Side-chain changes in a nanobody against a cupin domain protein

The target is a cupin type-2 domain-containing protein from Peptidiphaga gingivicola.

Target sequence: MFPRGDRLPEGTFTGAAYLYPLEDNDLLNAGAVTFEPGARNNWHAHPVAQLLVVTAGEALCKEEGKPAVRVRTGESAYTPAGVRHWHGAVPDAEMTHVAVTLKGPDGPVEWGRPVTDEEYAQAAAEAV

Starting nanobody, numbered sequentially along the chain: EVQLVESGGGLVQAGGSLRLSCVASGITHRFFVVAWYRQPPGNERDWVATILFDGIAYADSVKGRFTVSRDNAKNTLYLQMNSLEPEDTATYYCWDFRHKIWGQGTLVTVSS

Co-folded model of the target and the binder:
Amino acid sequence: MFPRGDRLPEGTFTGAAYLYPLEDNDLLNAGAVTFEPGARNNWHAHPVAQLLVVTAGEALCKEEGKPAVRVRTGESAYTPAGVRHWHGAVPDAEMTHVAVTLKGPDGPVEWGRPVTDEEYAQAAAEAV
Amino acid sequence: EVQLVESGGGLVQAGGSLRLSCVASGITHRFFVVAWYRQPPGNERDWVATILFDGIAYADSVKGRFTVSRDNAKNTLYLQMNSLEPEDTATYYCWDFRHKIWGQGTLVTVSS
Repeated sequence: MFPRGDRLPEGTFTGAAYLYPLEDNDLLNAGAVTFEPGARNNWHAHPVAQLLVVTAGEALCKEEGKPAVRVRTGESAYTPAGVRHWHGAVPDAEMTHVAVTLKGPDGPVEWGRPVTDEEYAQAAAEAV
Repeated sequence: EVQLVESGGGLVQAGGSLRLSCVASGITHRFFVVAWYRQPPGNERDWVATILFDGIAYADSVKGRFTVSRDNAKNTLYLQMNSLEPEDTATYYCWDFRHKIWGQGTLVTVSS
């Protein structure tokens, strides 16, 4: 559906992720992000909100304090302002989602620590 | 044509501060994903910091000492470097993901 794009730089992902840019303006960022199997971003929070729309494969999405969920092609996940979370591909398949991240006056995305292999494995085992 | 130009490098004593700038020219749209790298003399480029979706991640070696900021109206990326140490001596490069381009670099030398 989207070009794979180019590999994202270090610092915010475990494993390989690729970005095809769609939009960046004062209100939002949008891009199609492809994750190799098992790849995921760091724990992070958005100042306003983020919408993910899975366009290929299957995502794991995890909010702090909640069970992980699987988000399948054609489904979406919405993360409210200030909620610490992460997302990535399931262990055995590549995943592409469109990420739409809303901007606001309270500052930028707060990138946190990497998701450990143990945390990732627990999420993959529990997600439905 | 898109070009990145770094500036602000120079000679500074240990404990000092410098502010580097990276100015983009020829870009008529958003400055989306950018990174700072550095290359110590005789060594490979090391990752320093990344701006992704307006958030910032730092390498452990610079965390707490370096701060990245961006002014999209001026197409400028900044790297504020505080508490500089001789190990920070390097040529500093900005990198723009969308256009896959590097700047020419600006040399920072930290004397003991």

Every structure and every effect on binding described here is a computed prediction, not a measurement.

1. After L52→I + F97→G, does the binder hold the target more or less avidly? Far more avidly, the prediction suggests. In CDR2, L52 lies against target T12, F13 and W111, with a backbone hydrogen bond to W111, whereas I52 meets target L8. In CDR3, F97 rests on target D6, L19 and P21, whereas G97 forms a hydrogen bond between its own backbone and that of target R7. The binder shifts, bringing its V33 and F53 onto target L19, while its F32 leaves target L19 and D24. Removing the ring may let the backbones approach, though neither change is tested alone. This mutant becomes the template, the best design so far, on which further changes are made.

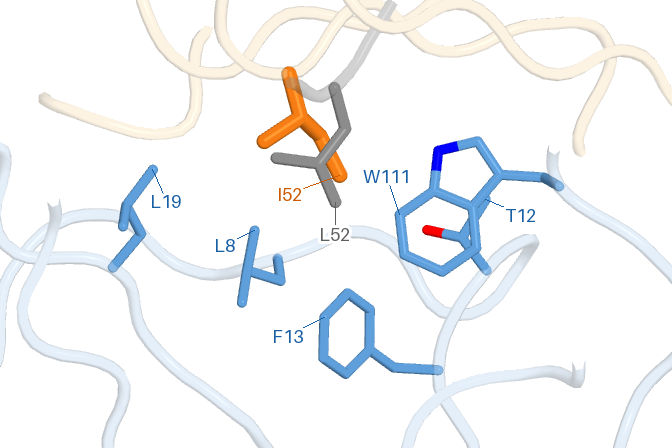
L52→I near target L8, T12, F13 and W111, with the old side chain gray, the new one orange and target residues blue. These views use one predicted model apiece and draw its polar contacts as dashes; the description keeps to bonds found in a majority of the models.

2. Is I56→L + R98→K something I'd regret ordering? Probably; predicted binding gets much worse. Binder I56 only grazes target W111, but R98 in CDR3 forms a salt bridge with target D6. The mutant cannot be placed reliably, so its contacts are unknown. Lysine keeps the charge but lacks arginine's broad hydrogen-bonding tip, which may matter here, although the change at 56 could also contribute.

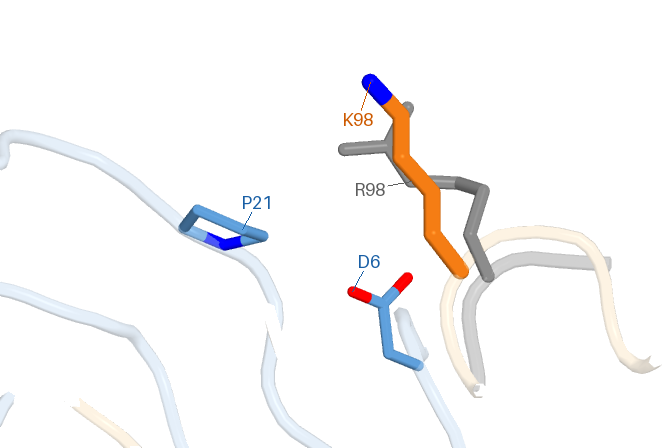
R98→K near target D6 and P21, with the mutant laid onto the template's pose.

3. Does F53→R + R98→K represent an improvement in binding? No, a large predicted regression. In the template, F53 of CDR2 nestles among target L19, P21, D24, N29 and A30, while the mutant finds no dependable position. A charged side chain plausibly suits that partly nonpolar patch poorly, but the arginine that pairs with target D6 is replaced too, so the blame cannot be divided.

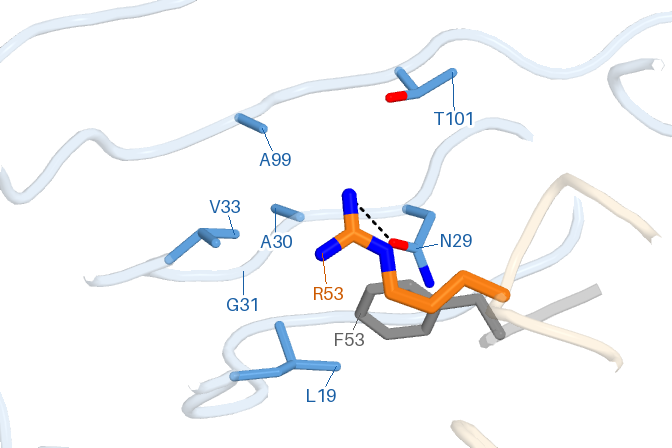
F53→R with nearby target residues, including L19, N29, A30 and G31.

4. With D54→N, is binding tighter or looser? Much looser, as modelled. Binder D54 forms a salt bridge with target K103 and touches target P108, while sitting near the like charge of target D24. N54 hardly reaches any of them. Asparagine is about the same size but neutral, so the attraction to K103 seems to be worth more than any relief from repulsion.

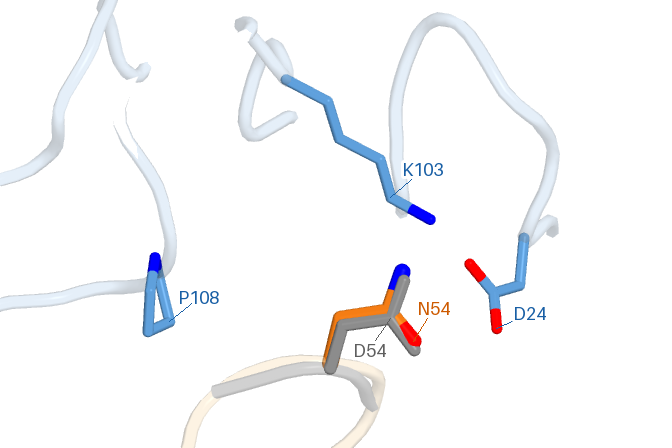
D54→N beside target D24, K103 and P108.

5. Would I regret ordering F32→Y? Not really; predicted binding is about the same. F32 in CDR1 leans on target P21, and tyrosine keeps that contact while also reaching target D24. The shared ring probably does the useful work, with the hydroxyl merely tolerated. The template keeps F32.

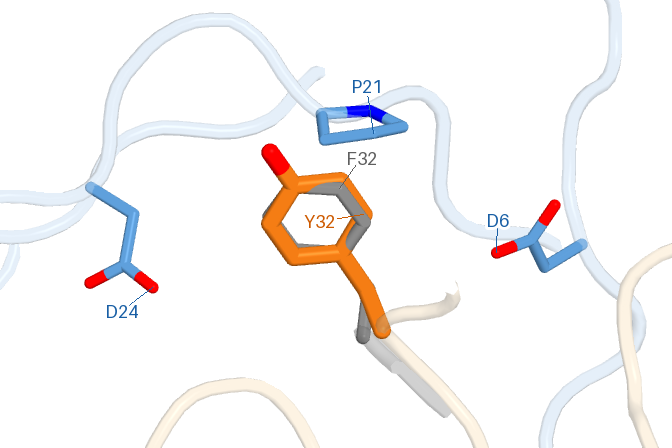
F32→Y beside target D6, P21 and D24.

6. Is R30→K + G97→F an improvement in binding? No, a regression is predicted. Binder K30 preserves the salt bridge that R30 makes with target D24, but sits close to the positive target K103. F97 exchanges the backbone hydrogen bond to target R7 for contact with target D6, L8, L19 and P21, and binder V33 loses its hold on D6 and L19. New bonds elsewhere, including a salt bridge from binder K100 to target D6, apparently fail to compensate. The result fits a preference for glycine at 97, without isolating it.

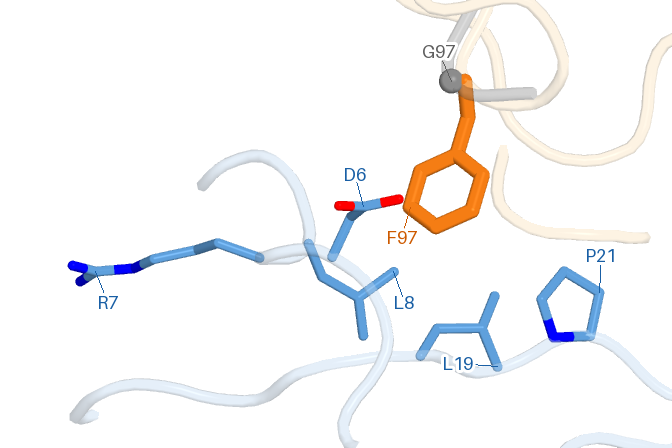
G97→F among target D6, R7, L8, L19 and P21, with the template laid onto the mutant's pose.

7. After I56→V + W95→Q, does the binder grip more or less avidly? Far less avidly, by prediction. Binder position 56 skims target W111 either way. W95 in CDR3 lies against target R7 and P9, whereas Q95 makes no lasting contact. The bonds from binder G97 to target R7 and from binder R98 to target D6 also disappear. Losing the broad tryptophan ring is the likelier cause, since it may brace this whole stretch of CDR3.

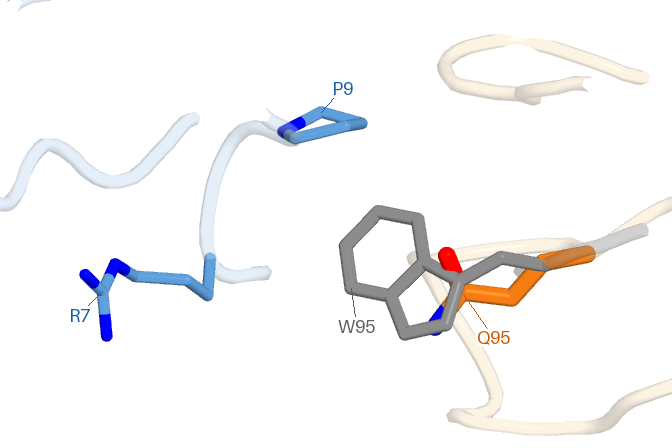
W95→Q beside target R7 and P9.

8. Is R30→K + I52→G an order I'd regret? Probably; computed binding falls sharply. The template's R30 pairs with target D24 and its I52 touches target L8, but the mutant has no trustworthy placement to compare. Glycine removes a nonpolar side chain and may loosen CDR2. However, R30→K also appears in the weaker sixth mutant, so either change could be at fault.

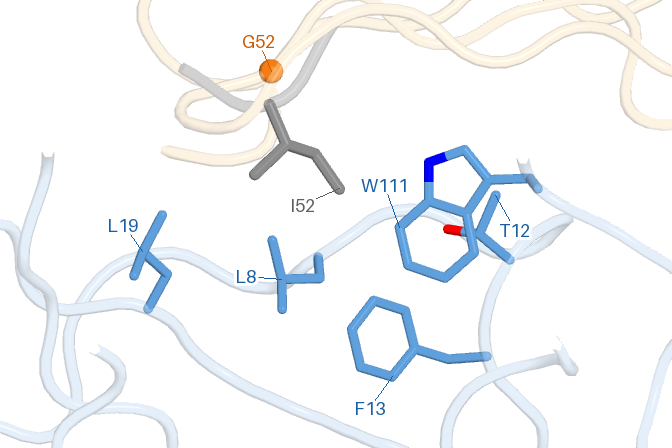
I52→G near target L8, T12, F13, L19 and W111.

9. Does K100→E improve binding to the target? Yes, an improvement is predicted. K100 in CDR3 rests against target R7, putting two positive side chains together. E100 keeps the contact and adds a salt bridge, so matching the target's charge is the likely explanation. This mutant becomes the template.

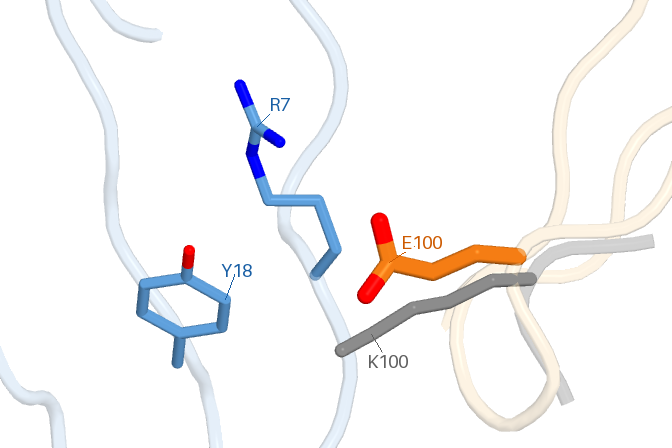
K100→E beside target R7 and Y18.

10. After G97→D, is the target bound more or less tightly? Much less tightly, in the prediction. The backbone hydrogen bond to target R7 is lost, and binder D97 presses against target D6, which is also negative. Binder Y37 and T50 gain hydrogen bonds to target E10, but these do not rescue the design. Both added bulk and charge repulsion probably count against aspartate.

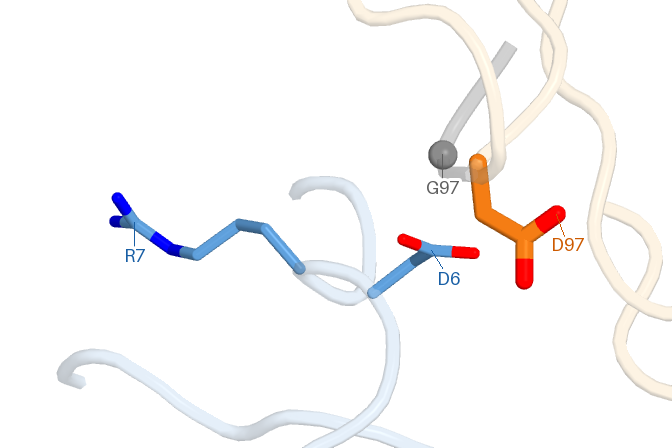
G97→D beside target D6 and R7.

11. Would I regret ordering D54→N now that the template carries E100? Probably; binding is expected to weaken. This time binder N54 forms a hydrogen bond with target N29 and touches target K103, but the salt bridge to K103 is again missing. A loss on both templates supports the inference that the negative charge matters, and D54 stays.

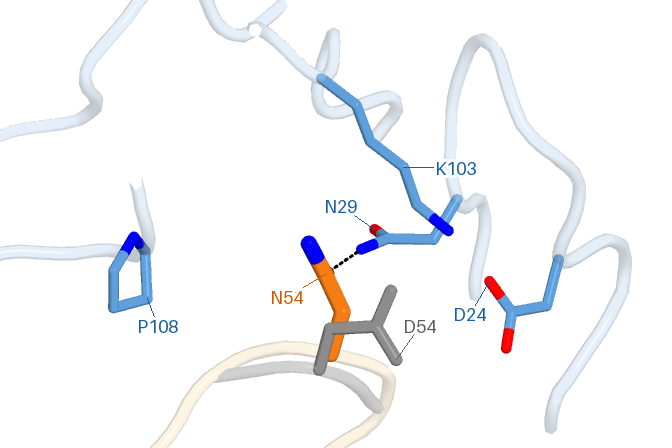
D54→N among target D24, N29, K103 and P108.

12. Does I56→F represent an improvement? No; modelled binding is neither better nor worse. Isoleucine and phenylalanine each only brush target W111, so the larger ring seems to find nothing more to hold. The change is not kept.

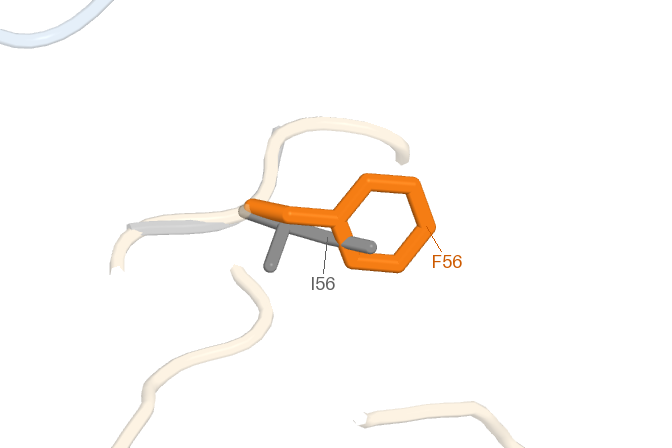
I56→F, with no target residue near enough to be drawn.

13. After H99→S, does the binder attach more or less avidly? Apparently neither; predicted binding looks unchanged. Although binder position 99 lies between two CDR3 residues that engage the target, neither histidine nor serine makes a consistent contact there. The template retains H99.

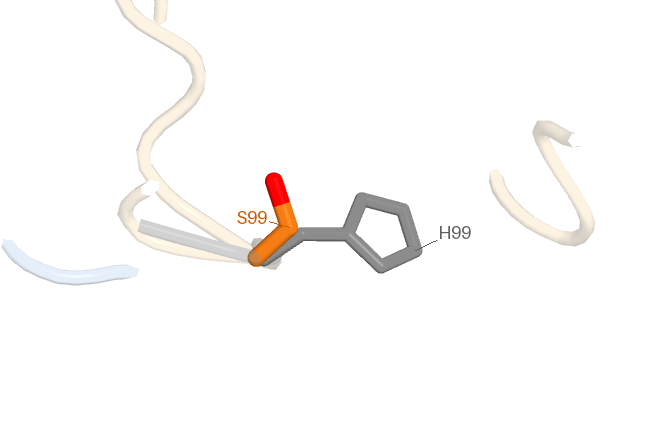
H99→S, with no target residue close enough to show.

14. Is F31→L + I56→T something I'd regret ordering? No, it improves predicted binding. Binder position 31 in CDR1 has no stable contact before or after, and T56 grazes target W111 just as I56 does. The contacts do not explain the gain, and neither change can take sole credit. Both go into the template.

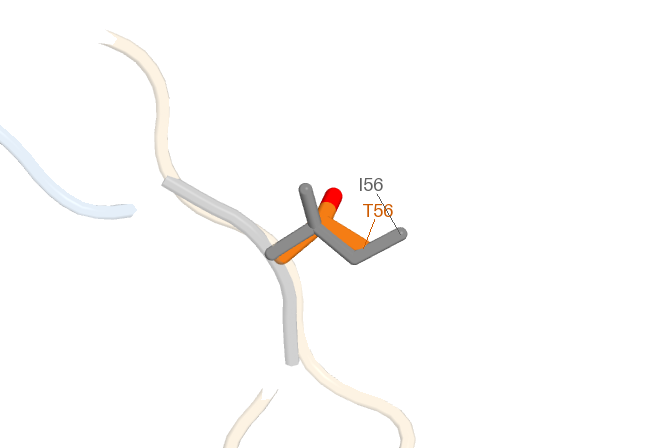
I56→T, with no target residue within drawing range.

15. Is G97→K + R98→Q an improvement in binding? No, the computed result is a large regression. In the template, G97 bonds to the backbone of target R7 and R98 pairs with target D6, while the mutant cannot be positioned with confidence. Lysine may crowd the close backbone approach, and neutral glutamine cannot form the salt bridge. Neither change is kept.

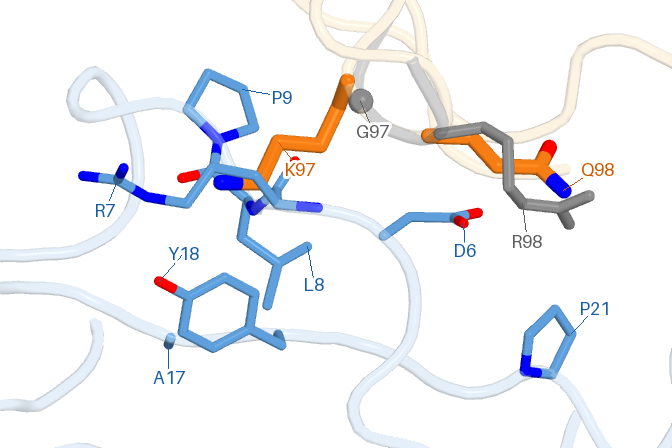
G97→K + R98→Q near target D6, R7, L8 and P9, with the mutant laid onto the template's pose.

16. With F53→Y + G97→K, is binding more or less avid? Far less avid, the prediction suggests. No reliable arrangement emerges to compare with binder F53 on the patch around target L19 and P21, or with binder G97 against target R7. The added hydroxyl may fit that patch poorly, but every mutant that replaces G97 fares worse, so lysine alone could account for the loss.

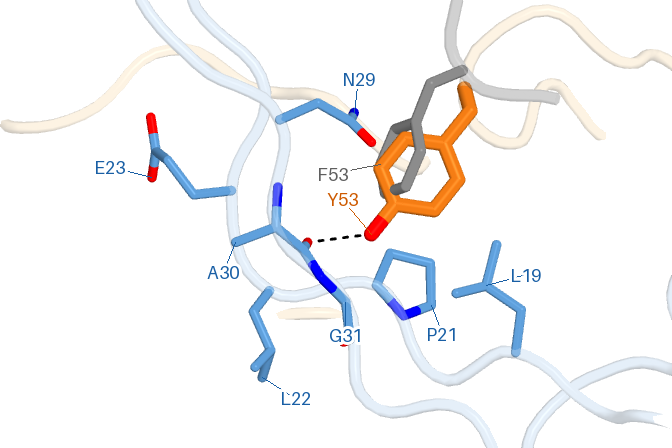
F53→Y with nearby target residues, including L19, P21, N29 and A30.

The best design overall is the fourteenth mutant, which differs from the start by F31→L + L52→I + I56→T + F97→G + K100→E. It is predicted to bind far better than the starting nanobody, and its interface is modelled with confidence.

Final sequence: EVQLVESGGGLVQAGGSLRLSCVASGITHRLFVVAWYRQPPGNERDWVATIIFDGTAYADSVKGRFTVSRDNAKNTLYLQMNSLEPEDTATYYCWDGRHEIWGQGTLVTVSS

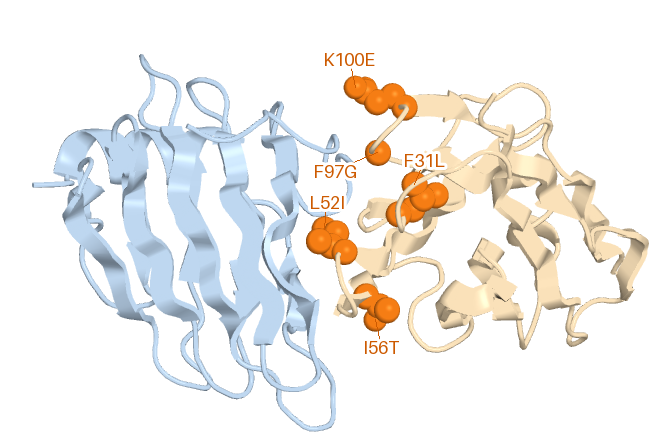
The whole final complex, with the target pale blue, the binder pale orange and the side chains that differ from the start as orange spheres.

Against this target, the predictions favor a CDR3 that fits closely along target D6 to P9. That means a broad aromatic ring at binder 95, glycine at 97 for the backbone hydrogen bond, arginine at 98 facing target D6, and glutamate at 100 facing target R7. In the final model E100 still touches R7, although their salt bridge is no longer evident.

In the binder's other loops, the favored design has isoleucine at 52 on target L8, phenylalanine at 53 on the patch around target L19 and P21, and aspartate at 54 opposite target K103. It also has arginine at 30 opposite target D24 and an aromatic ring at 32 on target P21. Single changes support the choices at binder 54, 97 and 100, while those at 30, 52, 53, 95 and 98 rest on paired changes. Binder L31 and T56 are favored together for no visible reason, and position 99 tolerates serine.

The predictions argue against putting a side chain on binder 97, neutralizing 54 or keeping lysine at 100 next to target R7. More tentatively, they discourage replacing the rings at binder 53 and 95, or assuming that lysine can stand in for arginine at 30 or 98.